# Tuning a nanobody against a NusB/RsmB/TIM44 domain protein

The starting design is a 119-residue nanobody, modelled with all three CDR loops against a mostly helical surface of its target, a NusB/RsmB/TIM44 domain-containing protein from Pseudomonadota. Every structure and binding effect here is a computer prediction, not a measurement.

Target sequence: MINQYKGKNNPRVIVIQKLYGKFFNKDEIITFPKHRFKKFIKDIVNGTIERDDIINQEIKNHLNSDVNLKNLDKVFQVIIKSAIFEFLYKPKTSVKIIIKEYLNASNFFIEEAQTKYLNALLDKISKKLRNSNE

Starting nanobody: QVQLVESGGGLVQAGGSLRLSCAASGYTFDLIEMGWYRQAPGKERELVAGIIVGRDITYYADSVKGRFTISRDNAKNTVYLQMNSLKPEDTAVYYCAASEGDTVKPSYWGQGTQVTVSS

Residues are numbered sequentially along each chain, without an antibody numbering scheme.

In the binder's CDR1, Asp30 forms a salt bridge with target Lys92, Ile32 rests on target Pro91, and Glu33 pairs with target Arg51 while hydrogen bonding to Tyr89. In CDR2, Ile52, Ile57 and Tyr59 gather around target Ile54, and Arg55 reaches toward the target's C-terminal tail. In CDR3, Asp102 pairs with target Lys39, and Val104 nestles among target Glu50, Arg51, Phe85 and Tyr89.

Each trial mutates the best nanobody so far, the incumbent, and is compared with it.

## 1. I52A/D102N

How does I52A/D102N rate as a change to binding? Very harmful, most likely: the model finds no convincing way to dock it.

Binder Ile52 lies against target Ile54, Leu88 and Tyr89, a hydrophobic patch that alanine would cover poorly. Asparagine at binder position 102 gives up the salt bridge to target Lys39, though it also removes a negative charge near target Asp43. The two effects cannot be separated here.

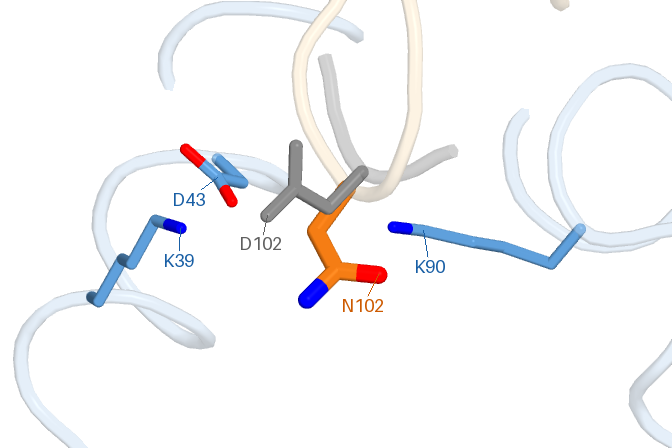
D102N beside target Lys39, Asp43 and Lys90, with the old side chain in gray, the new one in orange and target residues in blue. Here and below, any dashes link polar atoms that lie close in one sampled model; only those that persist from model to model count as bonds in the text.

## 2. R55V/T103S

Should R55V/T103S be considered a downgrade from the incumbent? Yes, it is predicted to be a steep one.

Binder Arg55 hydrogen bonds to the target's Leu129 backbone and to Asn131, and pairs with its Glu134. A valine side chain can do none of this. Binder Thr103 only grazes target Asp43. The variant has no reliable placement, so it is unclear which mutation does the damage.

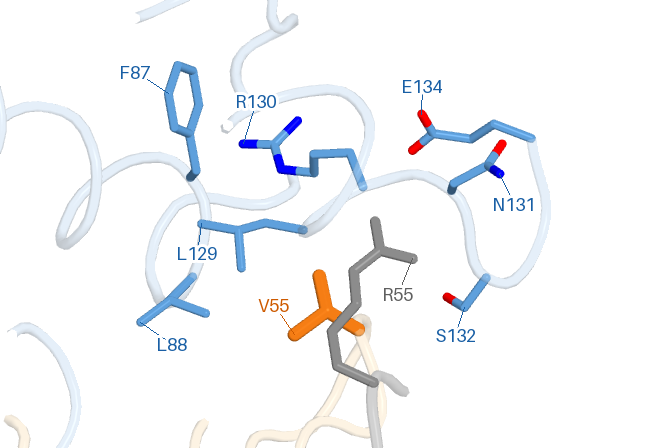
R55V with target Leu129, Arg130, Asn131 and Glu134.

## 3. R55P/V104T

How does R55P/V104T look for binding? Poor; predicted binding deteriorates sharply, and no dependable complex emerges.

Threonine has nearly the shape of binder Val104, but would bring a hydroxyl up to target Phe85 and Tyr89. Burying a polar group without a partner is usually costly. Proline also removes the polar contacts of binder Arg55, so the hydroxyl is only one possible explanation.

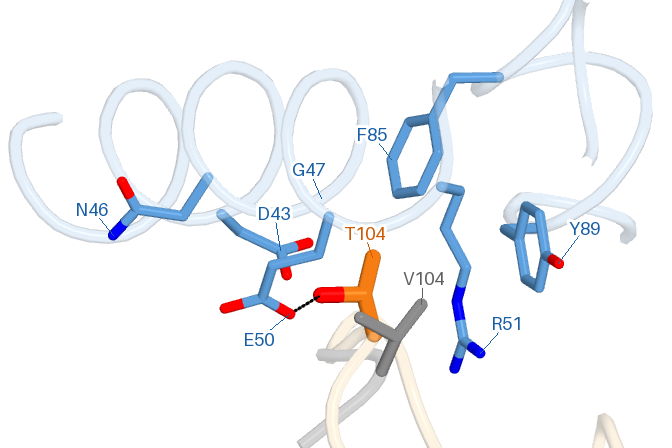
V104T among target Gly47, Glu50, Arg51, Phe85 and Tyr89.

## 4. I52M/G101K

What is I52M/G101K likely to do to binding? Diminish it, according to the model.

Binder Met52 keeps the isoleucine's contacts with target Leu88 and Tyr89 but loses Ile54. Binder Lys101 leans on target Pro91, where glycine only brushed Tyr89 and Lys90. Salt bridges shift too: binder Asp102 leaves target Lys39 for Lys92, which loses its pairing with binder Asp30. The new contacts apparently fail to repay the old ones.

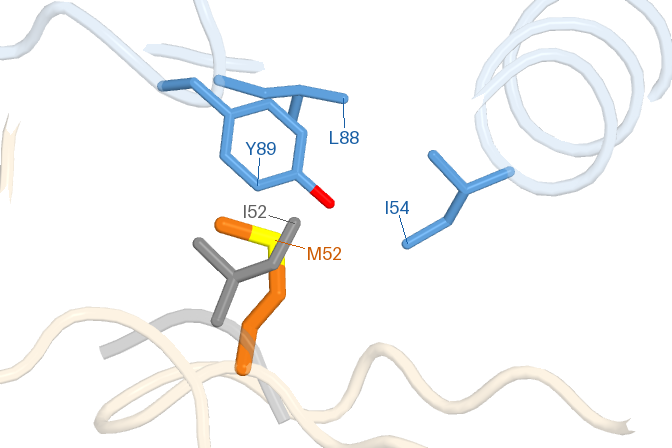
I52M against target Ile54, Leu88 and Tyr89.

## 5. I52V/R55P/Y59P/V104P

How should we rate I52V/R55P/Y59P/V104P? Most likely very harmful to binding, with no credible docking predicted.

Binder Ile52 and Tyr59 both touch target Ile54, and both become smaller. Proline lacks an amide hydrogen and restricts the backbone, which could cost binder Val104 its backbone hydrogen bond to target Arg51. With four contact residues changed together, none can be singled out.

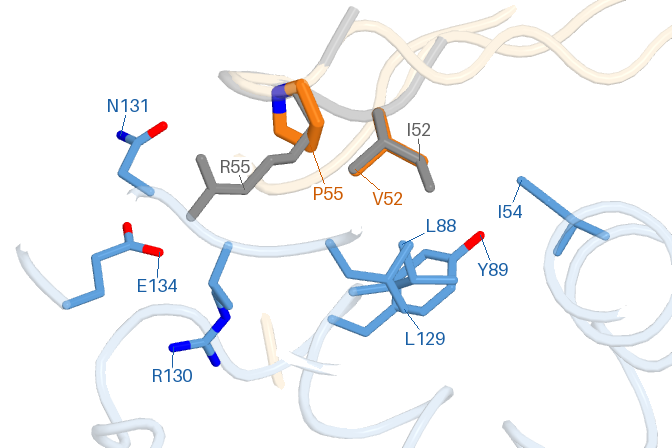
R55P and I52V, laid onto the incumbent's pose, near target Ile54, Leu88, Tyr89 and Leu129.

## 6. E33W/G101V

Is E33W/G101V a downgrade from the incumbent? Yes, a large computed downgrade that leaves the binding mode unresolved.

Binder Glu33 holds both Arg51 and Tyr89 of the target. Tryptophan is much bulkier and cannot form the salt bridge, a plausible reason for the drop. Valine at binder position 101 may also restrict a loop that glycine leaves flexible.

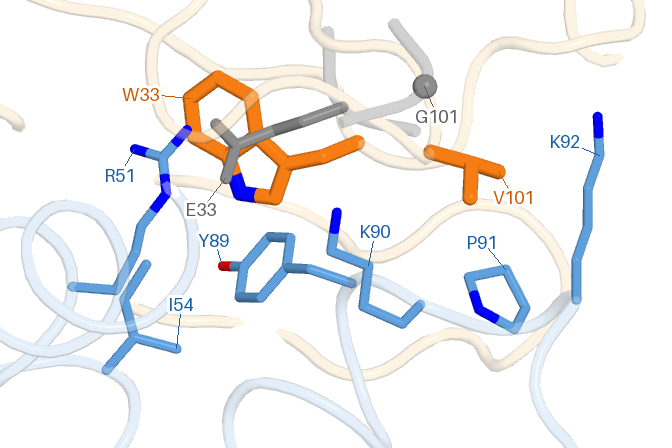
E33W and G101V with target Arg51, Tyr89, Lys90 and Pro91.

## 7. I32T/I57Y

How do the prospects look for I32T/I57Y? Poor; modelled binding falls a long way.

Binder Ile32 covers target Pro91, while binder Ile57 sits against target Ile54 and Glu58. Threonine makes the first site more polar, and tyrosine puts a rigid ring into the second. Either could spoil the fit, but the predicted complex is too uncertain to show how.

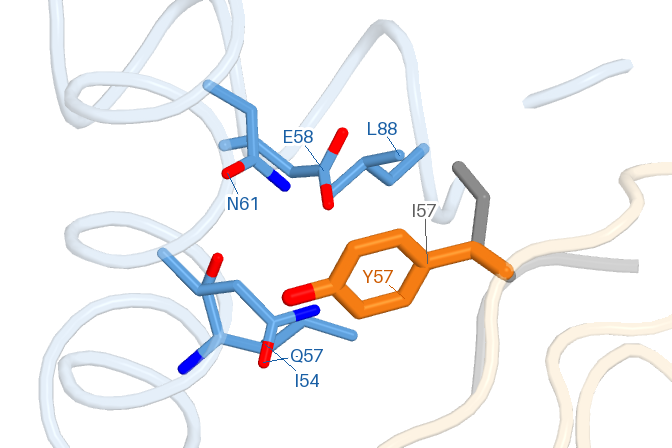
I57Y, superimposed on the incumbent's pose, beside target Ile54, Gln57, Glu58 and Asn61.

## 8. I57R/D102N

What is I57R/D102N likely to do? Probably very little: predicted binding is about the same, and the starting design stays the incumbent.

Binder Arg57 trades the isoleucine's packing for a salt bridge to target Glu58 and a hydrogen bond to the target's Lys128 backbone. Binder Asn102 touches target Asp43 and hydrogen bonds to Lys90. Binder Arg55 and Thr58 lose hydrogen bonds, perhaps cancelling these gains. Since D102N is tolerated here, I52A becomes the likelier culprit in trial 1.

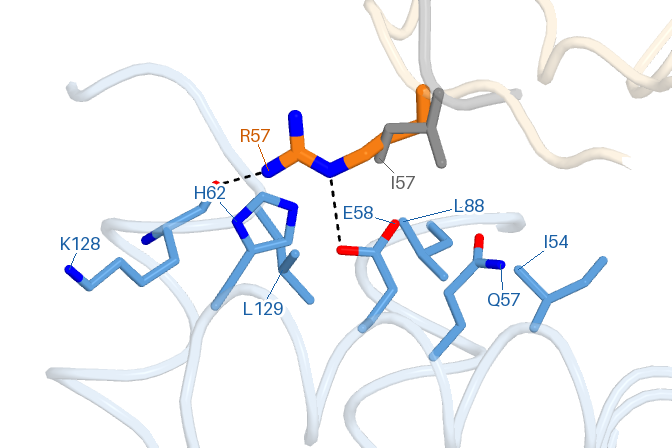
I57R with target Ile54, Glu58 and Lys128.

## 9. R55G/K105W

How does R55G/K105W rate for binding? Harmful, the model suggests.

Glycine at binder position 55 loses all of the arginine's contacts, including its packing against target Leu129. Binder position 105 makes no lasting contact as either lysine or tryptophan. The lost grip at 55 is the simplest explanation, although an indirect effect of the tryptophan remains possible.

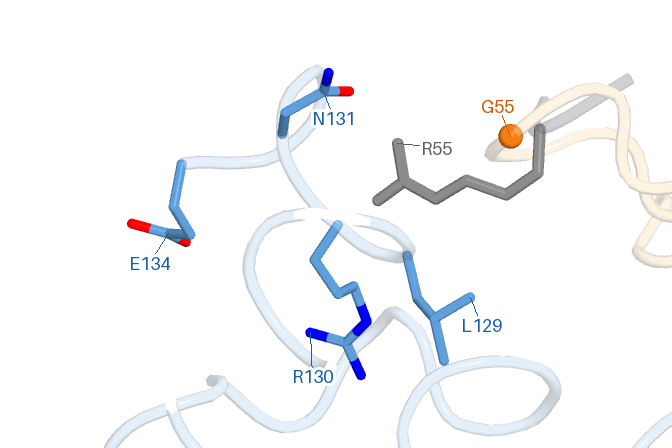
R55G near target Leu129, Arg130, Asn131 and Glu134.

## 10. I32V/E33Y/Y59E/V104I

Should I32V/E33Y/Y59E/V104I count as a downgrade? Yes, a severe one in the prediction, which no longer settles on a docked arrangement.

E33Y removes the charge that pairs with target Arg51, and Y59E puts a charge beside the target's hydrophobic Ile54. V104I adds bulk near target Phe85, while I32V trims the side chain on target Pro91. Blame cannot be assigned, but replacing binder Glu33 again accompanies a collapse.

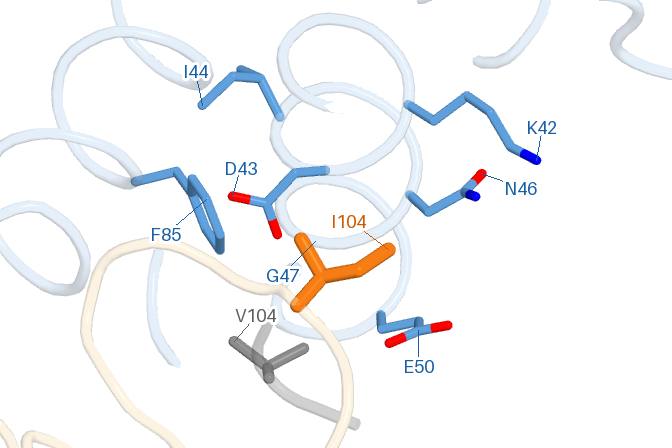
V104I among target Asp43, Gly47, Glu50 and Phe85.

## 11. E33L/V104W

How does E33L/V104W look for binding? Poor; it is expected to be far weaker, and the nanobody cannot be placed with confidence.

Leucine is close to binder Glu33 in size but cannot make its polar bonds to target Arg51 and Tyr89. Tryptophan probably overfills the niche that binder Val104 occupies beside those same two target residues. Both mutations therefore disturb one small region.

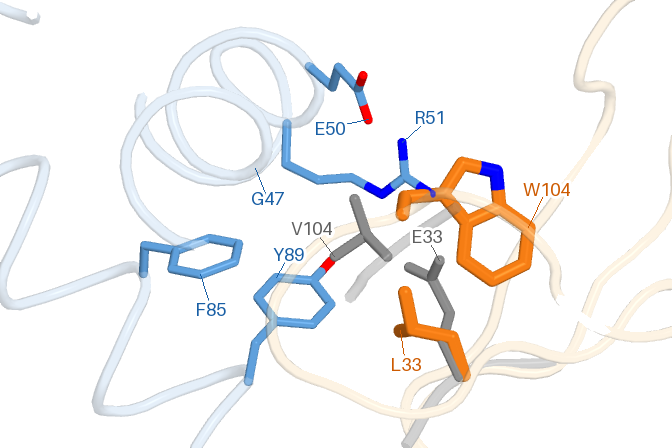
V104W and E33L, overlaid on the incumbent's pose, with target Glu50, Arg51, Phe85 and Tyr89.

## 12. G54K/S99I

What is G54K/S99I likely to do to binding? Enhance it, by the model's estimate, and this variant becomes the incumbent.

Neither original residue holds a steady contact. Binder Lys54 now just reaches target Pro91 and Glu134, and binder Ile99 skims target Arg51. Elsewhere, binder Tyr59 gains packing on target Arg51, and binder Asp102 forms a salt bridge with target Lys90, while binder Glu33, Ile52 and Arg55 give up some contact. The light new touches hardly explain the gain, which may come from the loops settling differently.

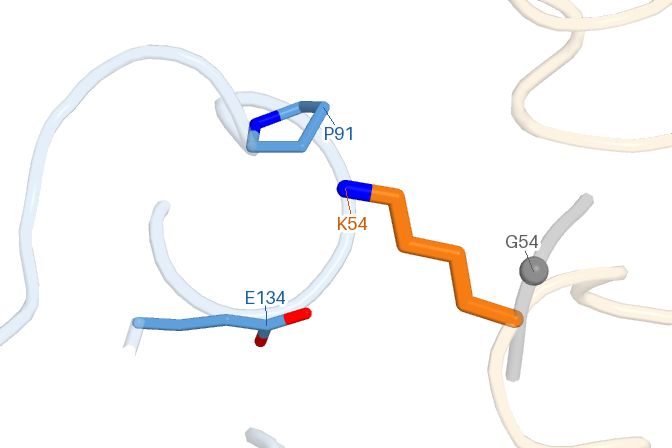
G54K beside target Pro91 and Glu134.

## 13. F29S/I32V/V53L/D102G

How does F29S/I32V/V53L/D102G rate? Beneficial, most likely: predicted binding improves, and all four mutations are carried forward.

Binder Gly102 exchanges the aspartate's contacts with target Lys90 for a backbone-to-backbone hydrogen bond with target Tyr89, perhaps because glycine lets the loop approach closely. Binder Val32 keeps the packing on target Tyr89 and Pro91, and binder positions 29 and 53 still make no stable contact. Binder Lys54 gains a salt bridge to target Glu134, while binder Ile57 slips off target Ile54. The credit belongs to the set.

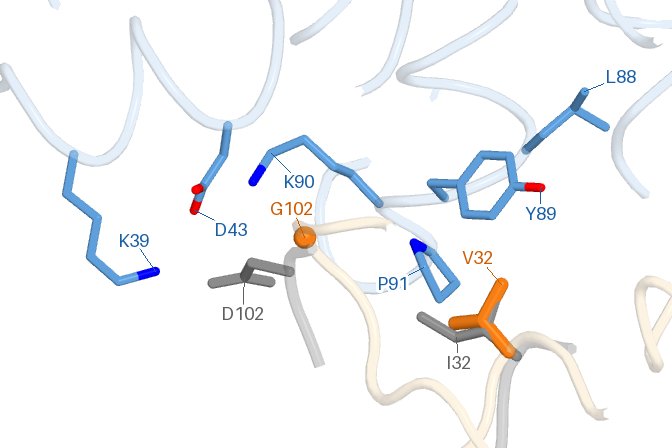
D102G and I32V with target Asp43, Tyr89, Lys90 and Pro91.

## 14. R55S/I99F

Is R55S/I99F a downgrade from the incumbent? Yes, the model predicts a major one and offers no trustworthy complex.

In the incumbent, binder Arg55 lies on target Leu129 and hydrogen bonds to the backbone of Lys128. Serine may be too small and polar to stand in. Binder Ile99 has only a glancing contact with target Arg51, but a phenyl ring there could crowd that heavily used residue.

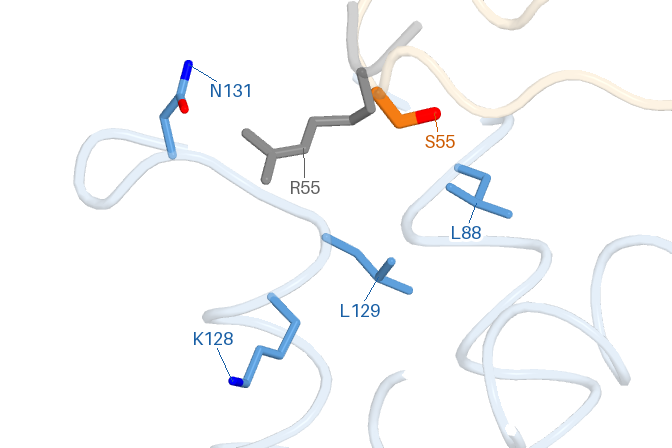
R55S, laid onto the incumbent's pose, near target Leu88, Lys128, Leu129 and Asn131.

## 15. D30Y/T103F

How does D30Y/T103F look? Poor; computed binding drops steeply, and the docking becomes uncertain.

Tyrosine removes the salt bridge between binder Asp30 and target Lys92, a pairing also lost in trial 4. Phenylalanine puts a large ring where binder Thr103 lightly touches target Asp43 and Tyr89. Lost charge, added bulk or both could be responsible.

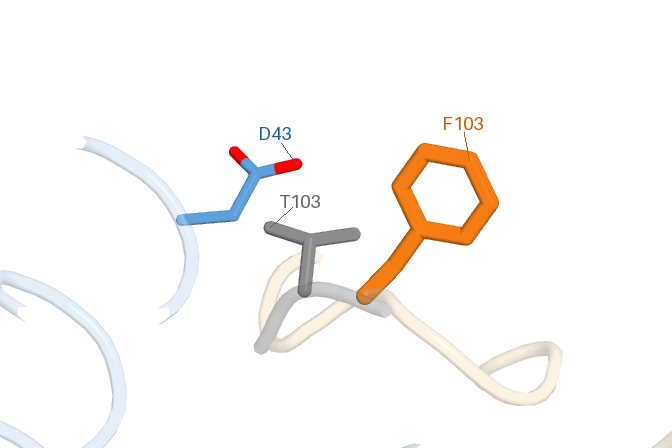
T103F next to target Asp43.

## 16. I57V/Y59S

What is I57V/Y59S likely to do to binding? Next to nothing, the model says, so neither mutation is kept.

Binder Ser59 still touches target Ile54 but loses the tyrosine's packing and hydrogen bond with target Arg51. Binder Val57 contacts target Ile54 and Gln57 as well as Glu58. Binder Arg55 picks up a salt bridge to target Glu58 as binder Lys54 loses its own to target Glu134. This stretch of CDR2 seems able to accommodate smaller side chains by rearranging.

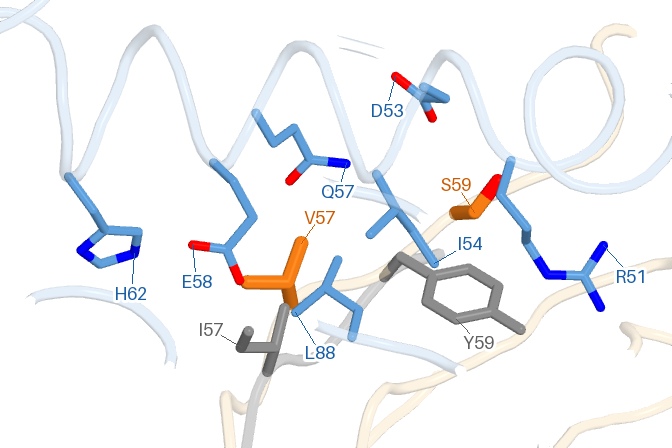
I57V and Y59S with target Arg51, Ile54, Gln57 and Glu58.

## 17. K54R/R55T/Y59P/G102F

How should K54R/R55T/Y59P/G102F be rated? Very harmful to predicted binding, with no clear bound arrangement.

K54R keeps the charge facing target Glu134, but R55T shortens the side chain reaching target Lys128 and Leu129. Y59P removes the ring against target Arg51 and may distort the binder's strand. G102F could obstruct the backbone's approach to target Tyr89. Any of these may contribute.

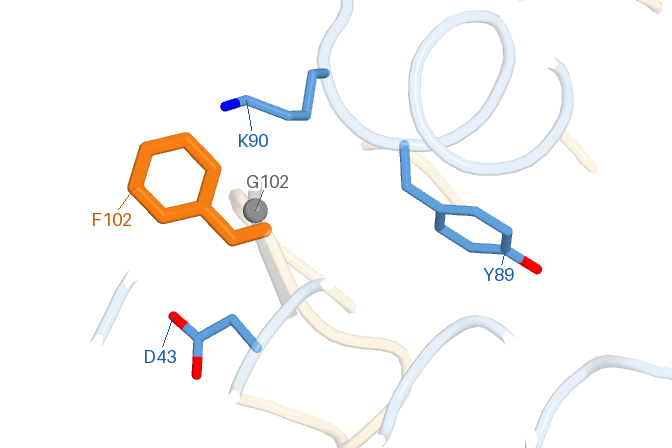
G102F beside target Asp43, Tyr89 and Lys90.

## 18. L31I/R55P

Should L31I/R55P be considered a downgrade? No, it is a predicted upgrade, and it becomes the incumbent.

Binder Pro55 loses the hydrogen bond to target Lys128 but stays against Leu129. Binder Ile57 gains contact with target Leu88, and binder Lys54 lets go of target Glu134. Proline may steady CDR2 while supplying enough nonpolar surface, though L31I could help indirectly despite making no steady contact. R55P also appeared in trials 3 and 5, so those losses probably reflect its companion mutations or the earlier background.

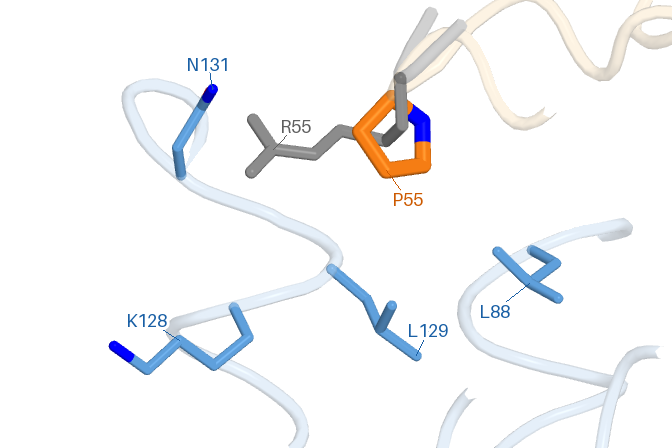
R55P with target Leu88, Lys128, Leu129 and Asn131.

## The resulting design

The best design overall comes from trial 18. It carries F29S/L31I/I32V/V53L/G54K/R55P/S99I/D102G, has a confidently modelled interface, and is predicted to bind far better than the start.

Final nanobody: QVQLVESGGGLVQAGGSLRLSCAASGYTSDIVEMGWYRQAPGKERELVAGIILKPDITYYADSVKGRFTISRDNAKNTVYLQMNSLKPEDTAVYYCAAIEGGTVKPSYWGQGTQVTVSS

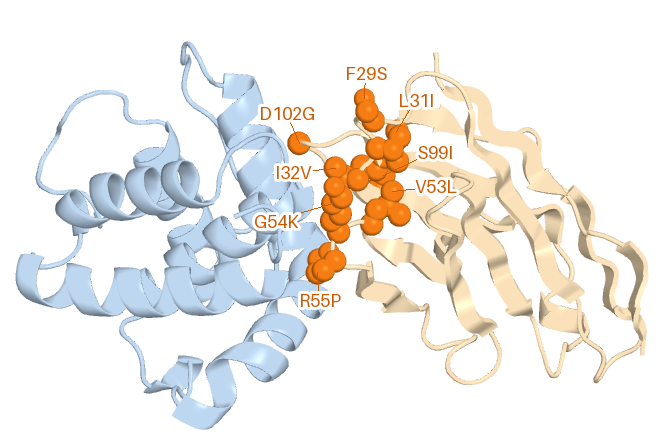
The whole final complex, with the target in pale blue, the binder in pale orange and side chains that differ from the start as orange spheres.

## What this target wants from a binder

The predictions favor an interface centered on target Arg51 and Tyr89. Binder Glu33 supplies an acidic group that bonds to both, and binder Val104 fits a compact hydrophobic side chain beside them. Binder Ile52 covers target Ile54, Leu88 and Tyr89. Along the neighboring target loop, they favor valine or isoleucine at binder position 32 against Pro91, and aspartate at binder position 30 opposite Lys92.

Other binder positions allow more choice. Glycine at 102 suits a backbone hydrogen bond to target Tyr89. Position 55 does well with proline or arginine, both of which contact target Leu129. Isoleucine at 57 and tyrosine at 59 are retained, although valine or arginine at 57 and serine at 59 appear in variants that break even. Salt bridges to target Lys39 and Glu134 look dispensable.

Because mutations always came in groups, the cautions are inferences. On the binder, the predictions argue against removing the acids at 30 and 33, replacing Ile52 or Val104, putting proline or glutamate at 59, and adding aromatic bulk at 57, 99, 102 or 103. They favor keeping the central contacts intact and adjusting the loops around them.